# Nanobody mutations against a DUF4224 domain-containing protein

The target was a DUF4224 domain-containing protein from Burkholderiaceae.

Target sequence: MTAEDLARVTGKKRYGKQVEWFKAQFGINVARCGDGSPVVTWATFEALQAKKAGVASAPIKEDRPALIPLRAVK

Starting nanobody, numbered sequentially along the chain: EVQLVESGGGLVQPGGSLRLSCAASGFTFSNYFMAWFRQAPGKEREGVSGIFSSSGRTYYADSVKGRFTISSDNAKNTVYLQMNSLRPEDTAVYYCARKDFLLGRGDGPGLFPYWGKGTLVTVSS

Computed backbone of the complex, before any changes:
Amino acid sequence: MTAEDLARVTGKKRYGKQVEWFKAQFGINVARCGDGSPVVTWATFEALQAKKAGVASAPIKEDRPALIPLRAVK
Amino acid sequence: EVQLVESGGGLVQPGGSLRLSCAASGFTFSNYFMAWFRQAPGKEREGVSGIFSSSGRTYYADSVKGRFTISSDNAKNTVYLQMNSLRPEDTAVYYCARKDFLLGRGDGPGLFPYWGKGTLVTVSS
């Protein structure tokens, strides 16, 4: 996700506030780049949304290049 | 004004199949997350399946994995739920819900601002 993407989905301009938003909404600590910006892929964001909506079976806590779920059924 | 309309519900025998449709109208073109929910009489509403428009990624509750398939037709602004190997416990009112991202902002994770009226699926012999 780009800086613009993160600002739009979180409603926060500051990197620290974006990180706090992810922790408040999903209970996760997102990884940060050297400049302090959050590292969140669209894949991770979508998985978090699906889990919170109750349509996902496995928890998603990884904020770095995706781990393949061990029980990938589809 | 935005609208979601479900269709395709009905009565089917156990082991049968149905295909539900959720037609979206009045939405601007954007990234979306659409999901199916169901509520059986006397039970809490539960999530069934979801799809993300831009990635095409799909998600399923454990109770329906391998039996239900969610898909989308972007040209028609319609999402489908193919239900195979239906069981009596699948009997419920099925609702579709939609959340838009980026252009409409995702307002809170896990909350859906837009819902359909529901379509009844009855699985009985």
């Amino acid at each position: 996700m780009t800086a613009e993407d993160l600002a739009r989905v979180t409603g926060k301009k500051r990197y620290g506030k974006q990180v706090e938003w992810f922790k408040a909404q999903f209970g996760i600590n997102v990884a940060r780049c050297g400049d302090g910006s959050p590292v969140v892929t669209w894949a991770t964001f979508e998985a978090l949304q699906a889990k919170k909506a109750g349509v996902a079976s496995a928890p998603i806590k990884e904020d770095r290049p995706a781990l393949i779920p061990l029980r990938a059924v589809k | 004004e935005v609208q979601l309309v479900e269709s395709g519900g009905g009565l089917v025998q156990p082991g049968g199949s149905l295909r539900l449709s959720c037609a979206a109208s009045g939405f601007t073109f954007s990234n979306y997350f659409m999901a199916w929910f169901r509520q059986a009489p006397g039970k809490e509403r539960e999530g069934v399946s979801g799809i993300f428009s831009s990635s095409g990624r799909t998600y399923y509750a454990d109770s329906v994995k391998g039996r239900f398939t969610i898909s989308s037709d972007n040209a028609k602004n319609t999402v489908y739920l193919q239900m195979n190997s239906l069981r009596p416990e699948d009997t419920a009112v099925y609702y579709c819900a939609r959340k838009d991202f980026l252009l409409g902002r995702g307002d809170g994770p896990g909350l859906f601002p837009y819902w359909g009226k529901g379509t009844l699926v009855t699985v009985s012999s």

All structures and binding changes here were computational predictions, not measurements.

## G50V, R57K, Y59F

In the binder's CDR2, Gly50 grazed target Val55, Arg57 touched target Ala43 and formed a salt bridge with Glu46, and Tyr59 lay against target Ala47, Ala50, Val55 and Ala56. The candidate underperformed the starting design in silico. It had no reliable pose, leaving the responsible mutation unknown.

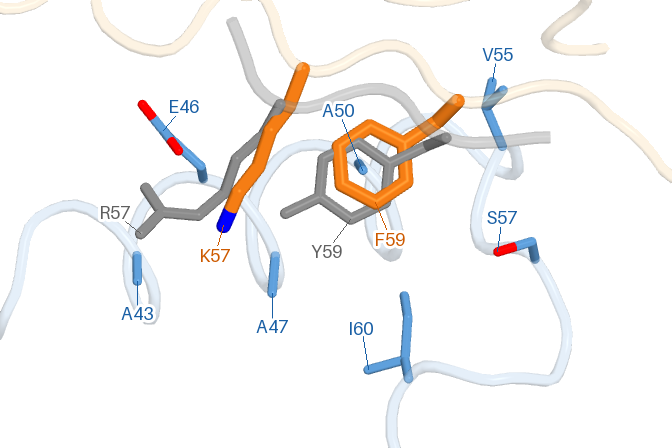
Y59F and R57K near target Glu46, Ala47 and Val55, with old side chains gray, new ones orange and target residues blue. Here and below, any dashes link polar atoms that lie close in one sampled model; some don't hold up in repeat predictions, and the text doesn't count them.

## F52N, P109R

Binder Phe52 rested on target Glu46, Gln49 and Ala50, while Pro109 in CDR3 met target Gln25, Phe26 and Lys52. This pair gave a poorer predicted binder, with no dependable placement. Both mutations made nonpolar contact residues polar, which may have cost packing.

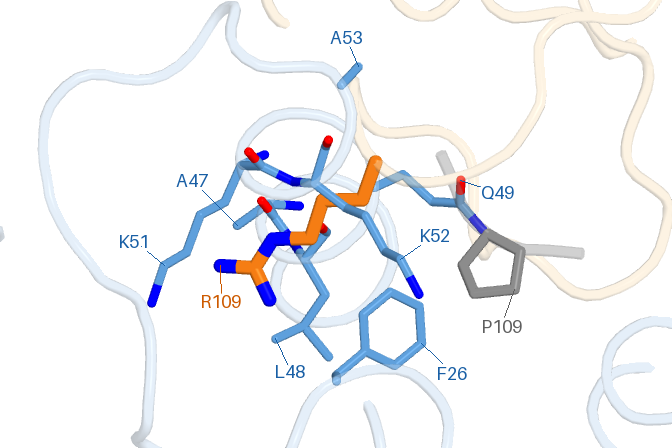
P109R overlaid on the earlier pose, near target Phe26 and Lys52.

## Y59I, P109L

These mutations replaced the binder's tyrosine on target Ala47, Ala50, Val55 and Ala56 and its proline beside target Phe26. The candidate underperformed in silico, and its pose was uncertain. Both replacements were hydrophobic, so ring shape may have mattered at one site or both.

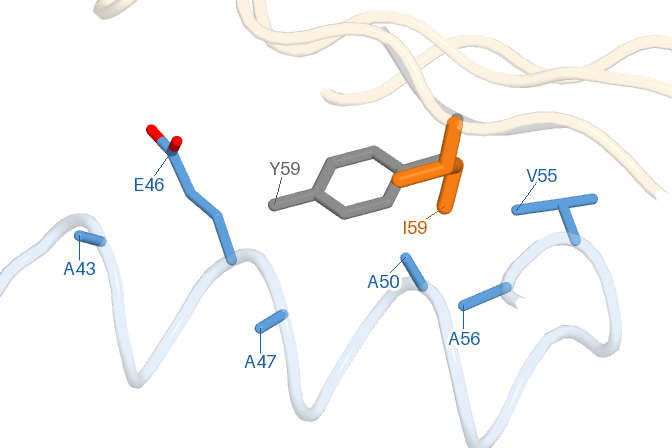
Y59I overlaid on the earlier pose, near target Ala47, Ala50 and Val55.

## F52M, Y59F, F101E

Besides the two CDR2 aromatics, this candidate changed CDR3's Phe101, which contacted target Phe45 and Gln49. It was a poorer predicted binder. Without a trustworthy pose, no structural explanation was available, and the starting design remained the current lead.

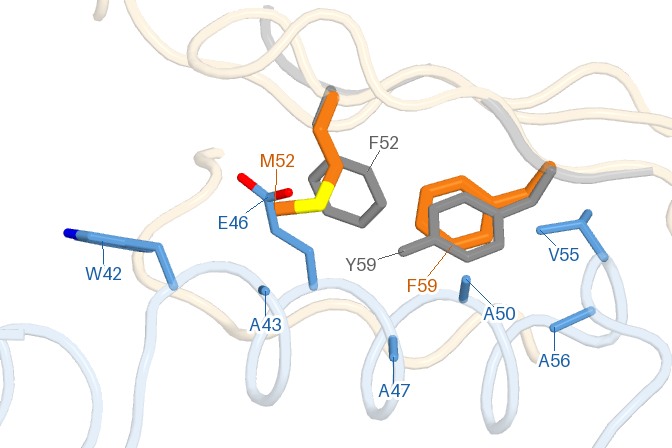
Y59F and F52M overlaid on the earlier pose, near target Glu46, Ala50 and Val55.

## D100P, L111M

Neither Asp100 nor Leu111, both in CDR3, had a persistent target contact. The candidate outperformed the starting design in silico and became the current lead.

The pose shifted, and Met111 reached target Gln49, Lys52 and Ala53. Binder Phe101 traded packing against target Gln49 for a backbone hydrogen bond to it and picked up Glu46, while binder Asp107 met target Lys52. Flexible methionine may have fitted the helix surface better. Pro100 made no lasting contact but could have stiffened the loop.

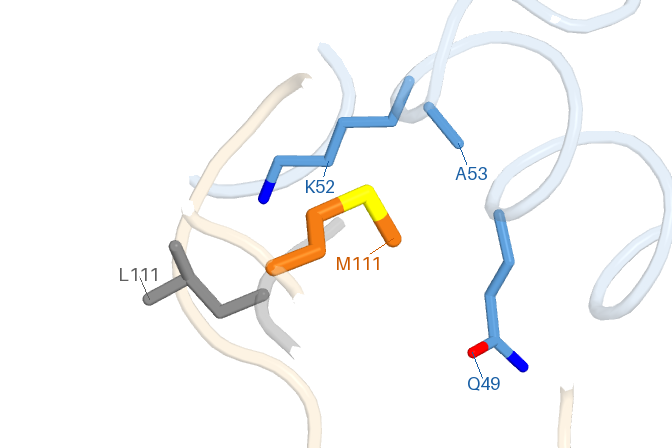
L111M beside target Gln49, Lys52 and Ala53.

## F52V, K99S

Binder Phe52 now covered target Glu46 and Gln49, and Lys99 in CDR3 hydrogen-bonded to that same glutamine. The result was a much poorer predicted binder than the current lead. No pose was convincing, though both shorter side chains plausibly fell short of their partners.

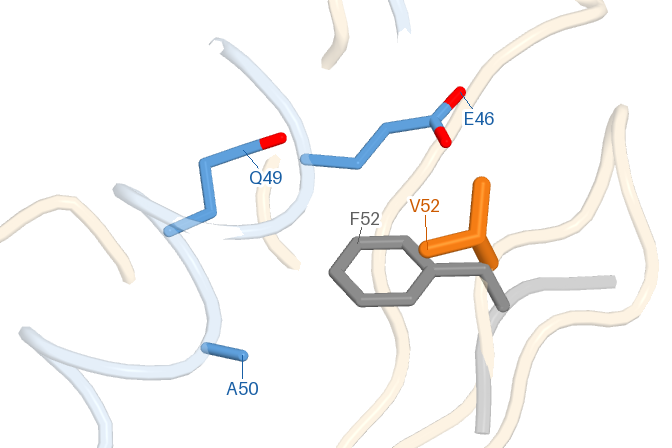
F52V near target Glu46, Gln49 and Ala50.

## F52R, Y59H, L103I

Binder Phe52 bordered target Glu46 and Gln49, Tyr59 covered target Ala47, Ala50 and Val55, and CDR3's Leu103 only brushed target Gln49. This candidate underperformed badly in silico and could not be placed reliably. Arginine might have paired with target Glu46, but any such benefit did not rescue the combination.

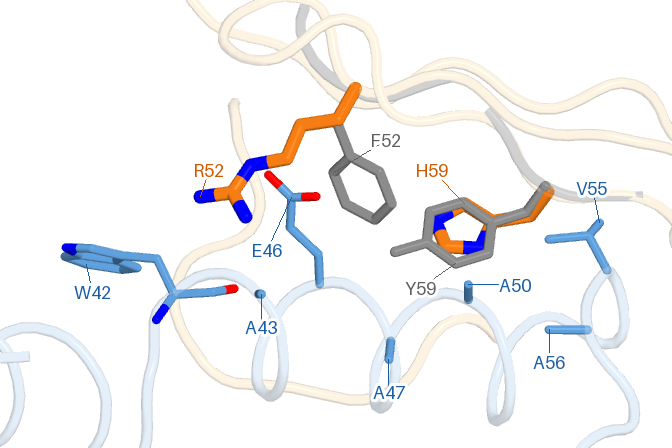
Y59H and F52R overlaid on the earlier pose, near target Glu46, Ala50 and Val55.

## F33L, L103N

Phe33 in CDR1 sat against target Gln49, Ala50 and Ala53, whereas binder Leu103 was marginal to the interface. Together, the mutations made a far poorer predicted binder with an unresolved pose. Losing the well-placed ring seemed the likelier cause, although it was not tested alone.

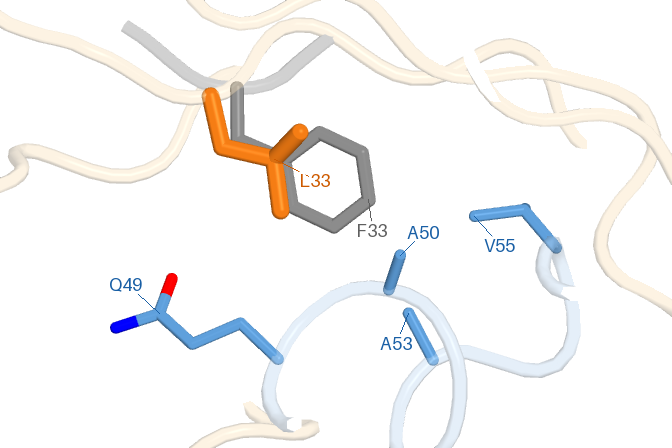
F33L near target Gln49, Ala50 and Ala53.

## L103S, G104V, D107P

In CDR3, Leu103 skimmed target Gln49, Gly104 lightly touched target Gln25 and Lys52, and Asp107 leaned on that lysine. The candidate outperformed the current lead in silico and replaced it.

Val104 nestled among target Trp21, Gln25, Phe26, Phe45 and Gln49, and its backbone hydrogen-bonded to Lys52. Ser103 and Pro107 had no stable contacts. Binder Leu102 gained target Phe45, while Met111 lost target Gln49. Filling an aromatic patch with a nonpolar side chain was the likeliest benefit, though the other mutations may have helped shape the loop.

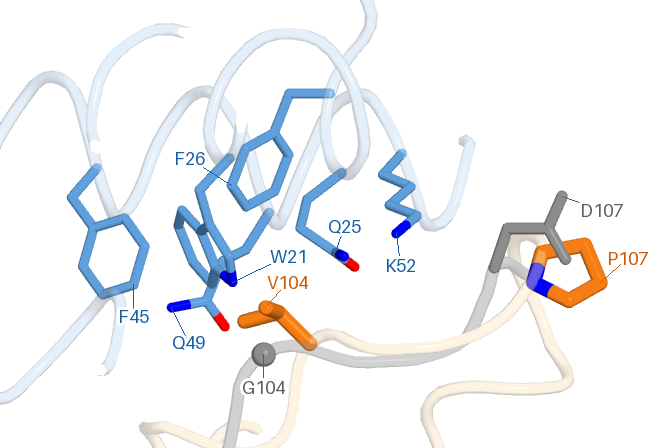
G104V and D107P, with target Trp21, Phe26, Phe45 and Lys52.

## R57F, M111W

Binder Arg57 supplied the salt bridge to target Glu46 and touched Ala43, while Met111 contacted target Lys52 and Ala53. In silico, the candidate underperformed the current lead.

Phe57 still touched target Glu46 but could not pair with its charge. Trp111 contacted target Phe26 and Lys52, and binder Val104 lost its backbone bond to that lysine. The missing salt bridge, a loop displaced by the bulky indole, or both could have been responsible.

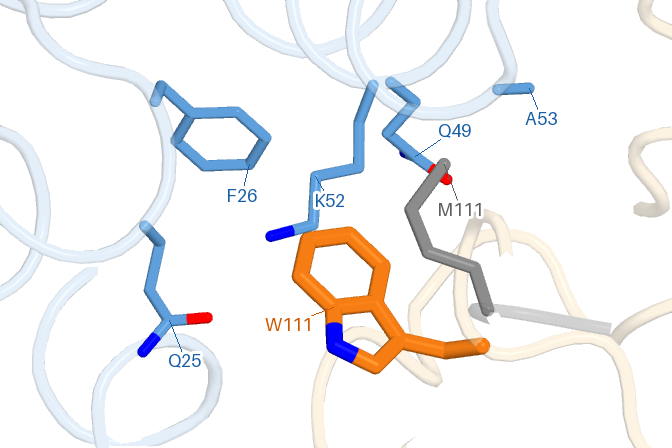
M111W near target Phe26, Lys52 and Ala53.

## L102I, G106S, G108L

Within CDR3, Leu102 lay on target Phe45, Gly106 made a backbone hydrogen bond to target Lys52, and Gly108 grazed target Lys52 and Ala53. The candidate was a poorer predicted binder.

Ile102 moved to target Arg8, Val9 and Trp42, Ser106 lost the bond, and Leu108 scarcely reached target Gln25. Binder Val104 came away from target Trp21, Phe26 and Phe45. Replacing two glycines may have restricted the turn that seated the valine.

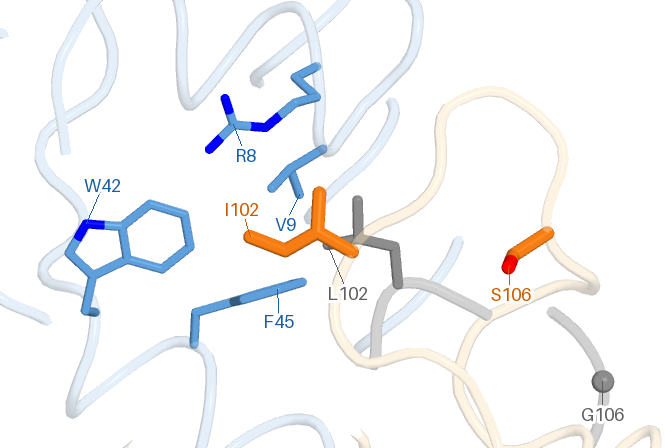
L102I and G106S, with target Arg8, Val9, Trp42 and Phe45.

## F101A, R105T

Binder Phe101 spanned target Trp42, Phe45 and Glu46, with a backbone hydrogen bond to Gln49. Binder Arg105 made only glancing contact with target Gln25 and Lys52. This better predicted binder became the current lead.

Ala101 kept the backbone bond. Thr105 formed one to target Lys52, as binder Val104 and Gly106 lost theirs. Binder Leu102 left target Phe45 for Val9 and Trp42, and Pro107 met target Lys52. Removing the ring may have let the loop resettle, and removing arginine may have eased repulsion near the lysine.

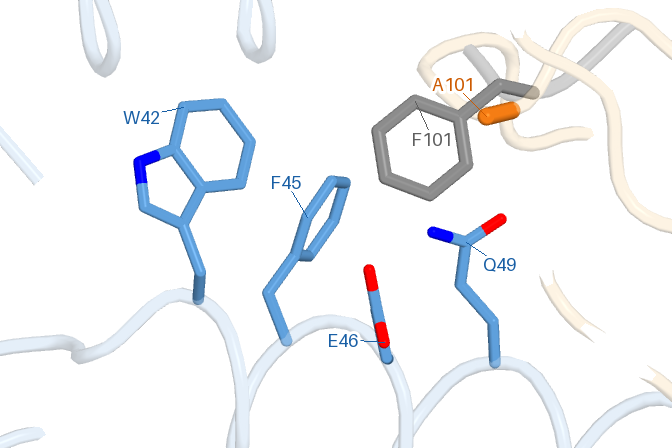
F101A near target Trp42, Phe45, Glu46 and Gln49.

## F52I, A101V

Binder Phe52 contacted target Glu46 and Gln49, and Ala101 held Gln49 through its backbone. The mutations left the candidate underperforming in silico.

Ile52 retained only target Glu46. Val101 kept the backbone bond, but neighboring Leu102 lost target Val9. Binder Phe33 gained target Gln49, Ala53 and Val55, apparently too little to compensate. Isoleucine probably covered the helix less well than a flat ring, and valine may have nudged CDR3.

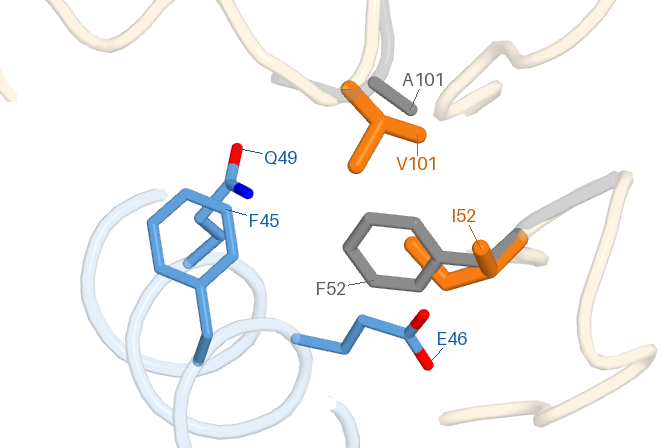
F52I and A101V near target Phe45, Glu46 and Gln49.

## A101F, V104G, M111L

Three CDR3 positions reverted to their starting residues. Ala101 had bonded to target Gln49, Val104 had filled the target's aromatic patch, and Met111 had touched target Gln49, Lys52 and Ala53. The candidate was a far poorer predicted binder.

Phe101 contacted target Trp42, Phe45, Glu46 and Gln49, but Gly104 merely brushed target Arg8 and Val9, and Leu111 made no consistent contact. Backbone bonds from binder Ala61 to target Val55 and from binder Thr105 to target Lys52 disappeared. This supported the joint value of the three replaced residues without separating their contributions.

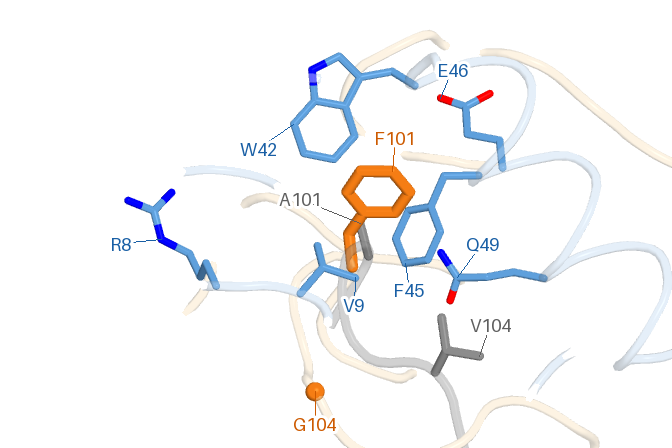
V104G and A101F, with the old binder overlaid on the new pose, near target Arg8, Val9, Trp42 and Phe45.

## G50S, S55D

In CDR2, Gly50 sat just within reach of target Val55, and Ser55 hydrogen-bonded to target Glu46. The candidate underperformed sharply in silico, with no credible pose. Aspartate would be expected to repel the glutamate, and serine may have crowded the glycine's site.

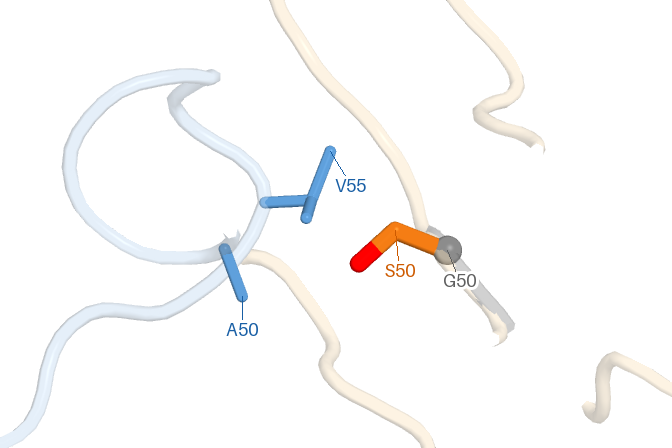
G50S overlaid on the earlier pose, near target Ala50 and Val55.

## F52L, Y59K, G108A

Binder Phe52 covered target Glu46 and Gln49, Tyr59 covered target Ala47, Ala50, Val55 and Ala56, and Gly108 shared a backbone hydrogen bond with target Lys52. A much poorer predicted binder resulted, and its placement was uncertain. Losing both rings, putting charge on a nonpolar surface or constraining the CDR3 turn could each have contributed.

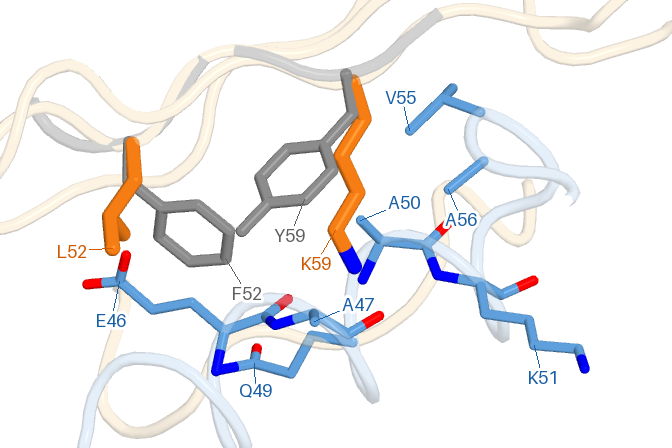
Y59K and F52L overlaid on the earlier pose, near target Glu46, Ala50 and Val55.

## Final design and the target's preferences

The best design was the candidate that added F101A and R105T, retaining D100P, L103S, G104V, D107P and L111M. It far outperformed the starting design in silico, with moderate confidence in its predicted interface.

Final sequence: EVQLVESGGGLVQPGGSLRLSCAASGFTFSNYFMAWFRQAPGKEREGVSGIFSSSGRTYYADSVKGRFTISSDNAKNTVYLQMNSLRPEDTAVYYCARKPALSVTGPGPGMFPYWGKGTLVTVSS

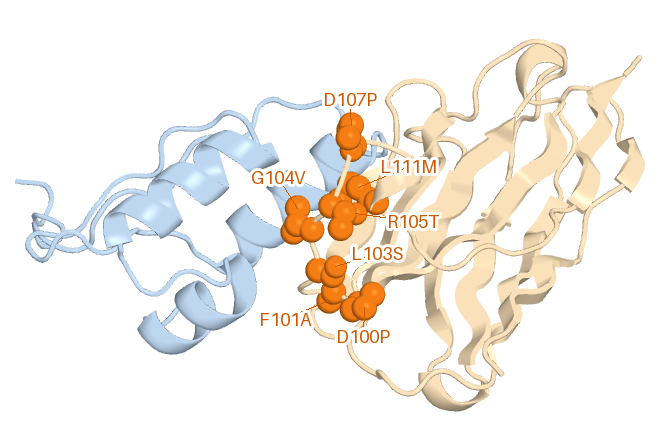
The final complex, with the target pale blue, the binder pale orange and the mutated side chains as orange spheres.

The predictions favored nonpolar CDR3 contacts: Val104 against target Trp21, Phe26 and Phe45, Leu102 near target Val9 and Trp42, and Met111 along target Gln49, Lys52 and Ala53. A small residue sufficed at binder position 101, whose backbone bonded to target Gln49, while the backbones of binder Thr105 and Gly108 held target Lys52.

They also favored keeping the binder's aromatic Phe33, Phe52 and Tyr59 on the target's alanine-rich helix, Ser55 and Arg57 as partners for target Glu46, and Lys99 for target Gln49. Framework Tyr60, Ala61 and Asp62 added hydrogen bonds to target Val55 and Ser57.

Candidates that replaced those aromatics, removed the salt bridge, put an acid beside target Glu46 or enlarged binder Gly50, Gly106 or Gly108 were all poorer predicted binders. Because every candidate combined mutations, these preferences remained inferences about individual positions.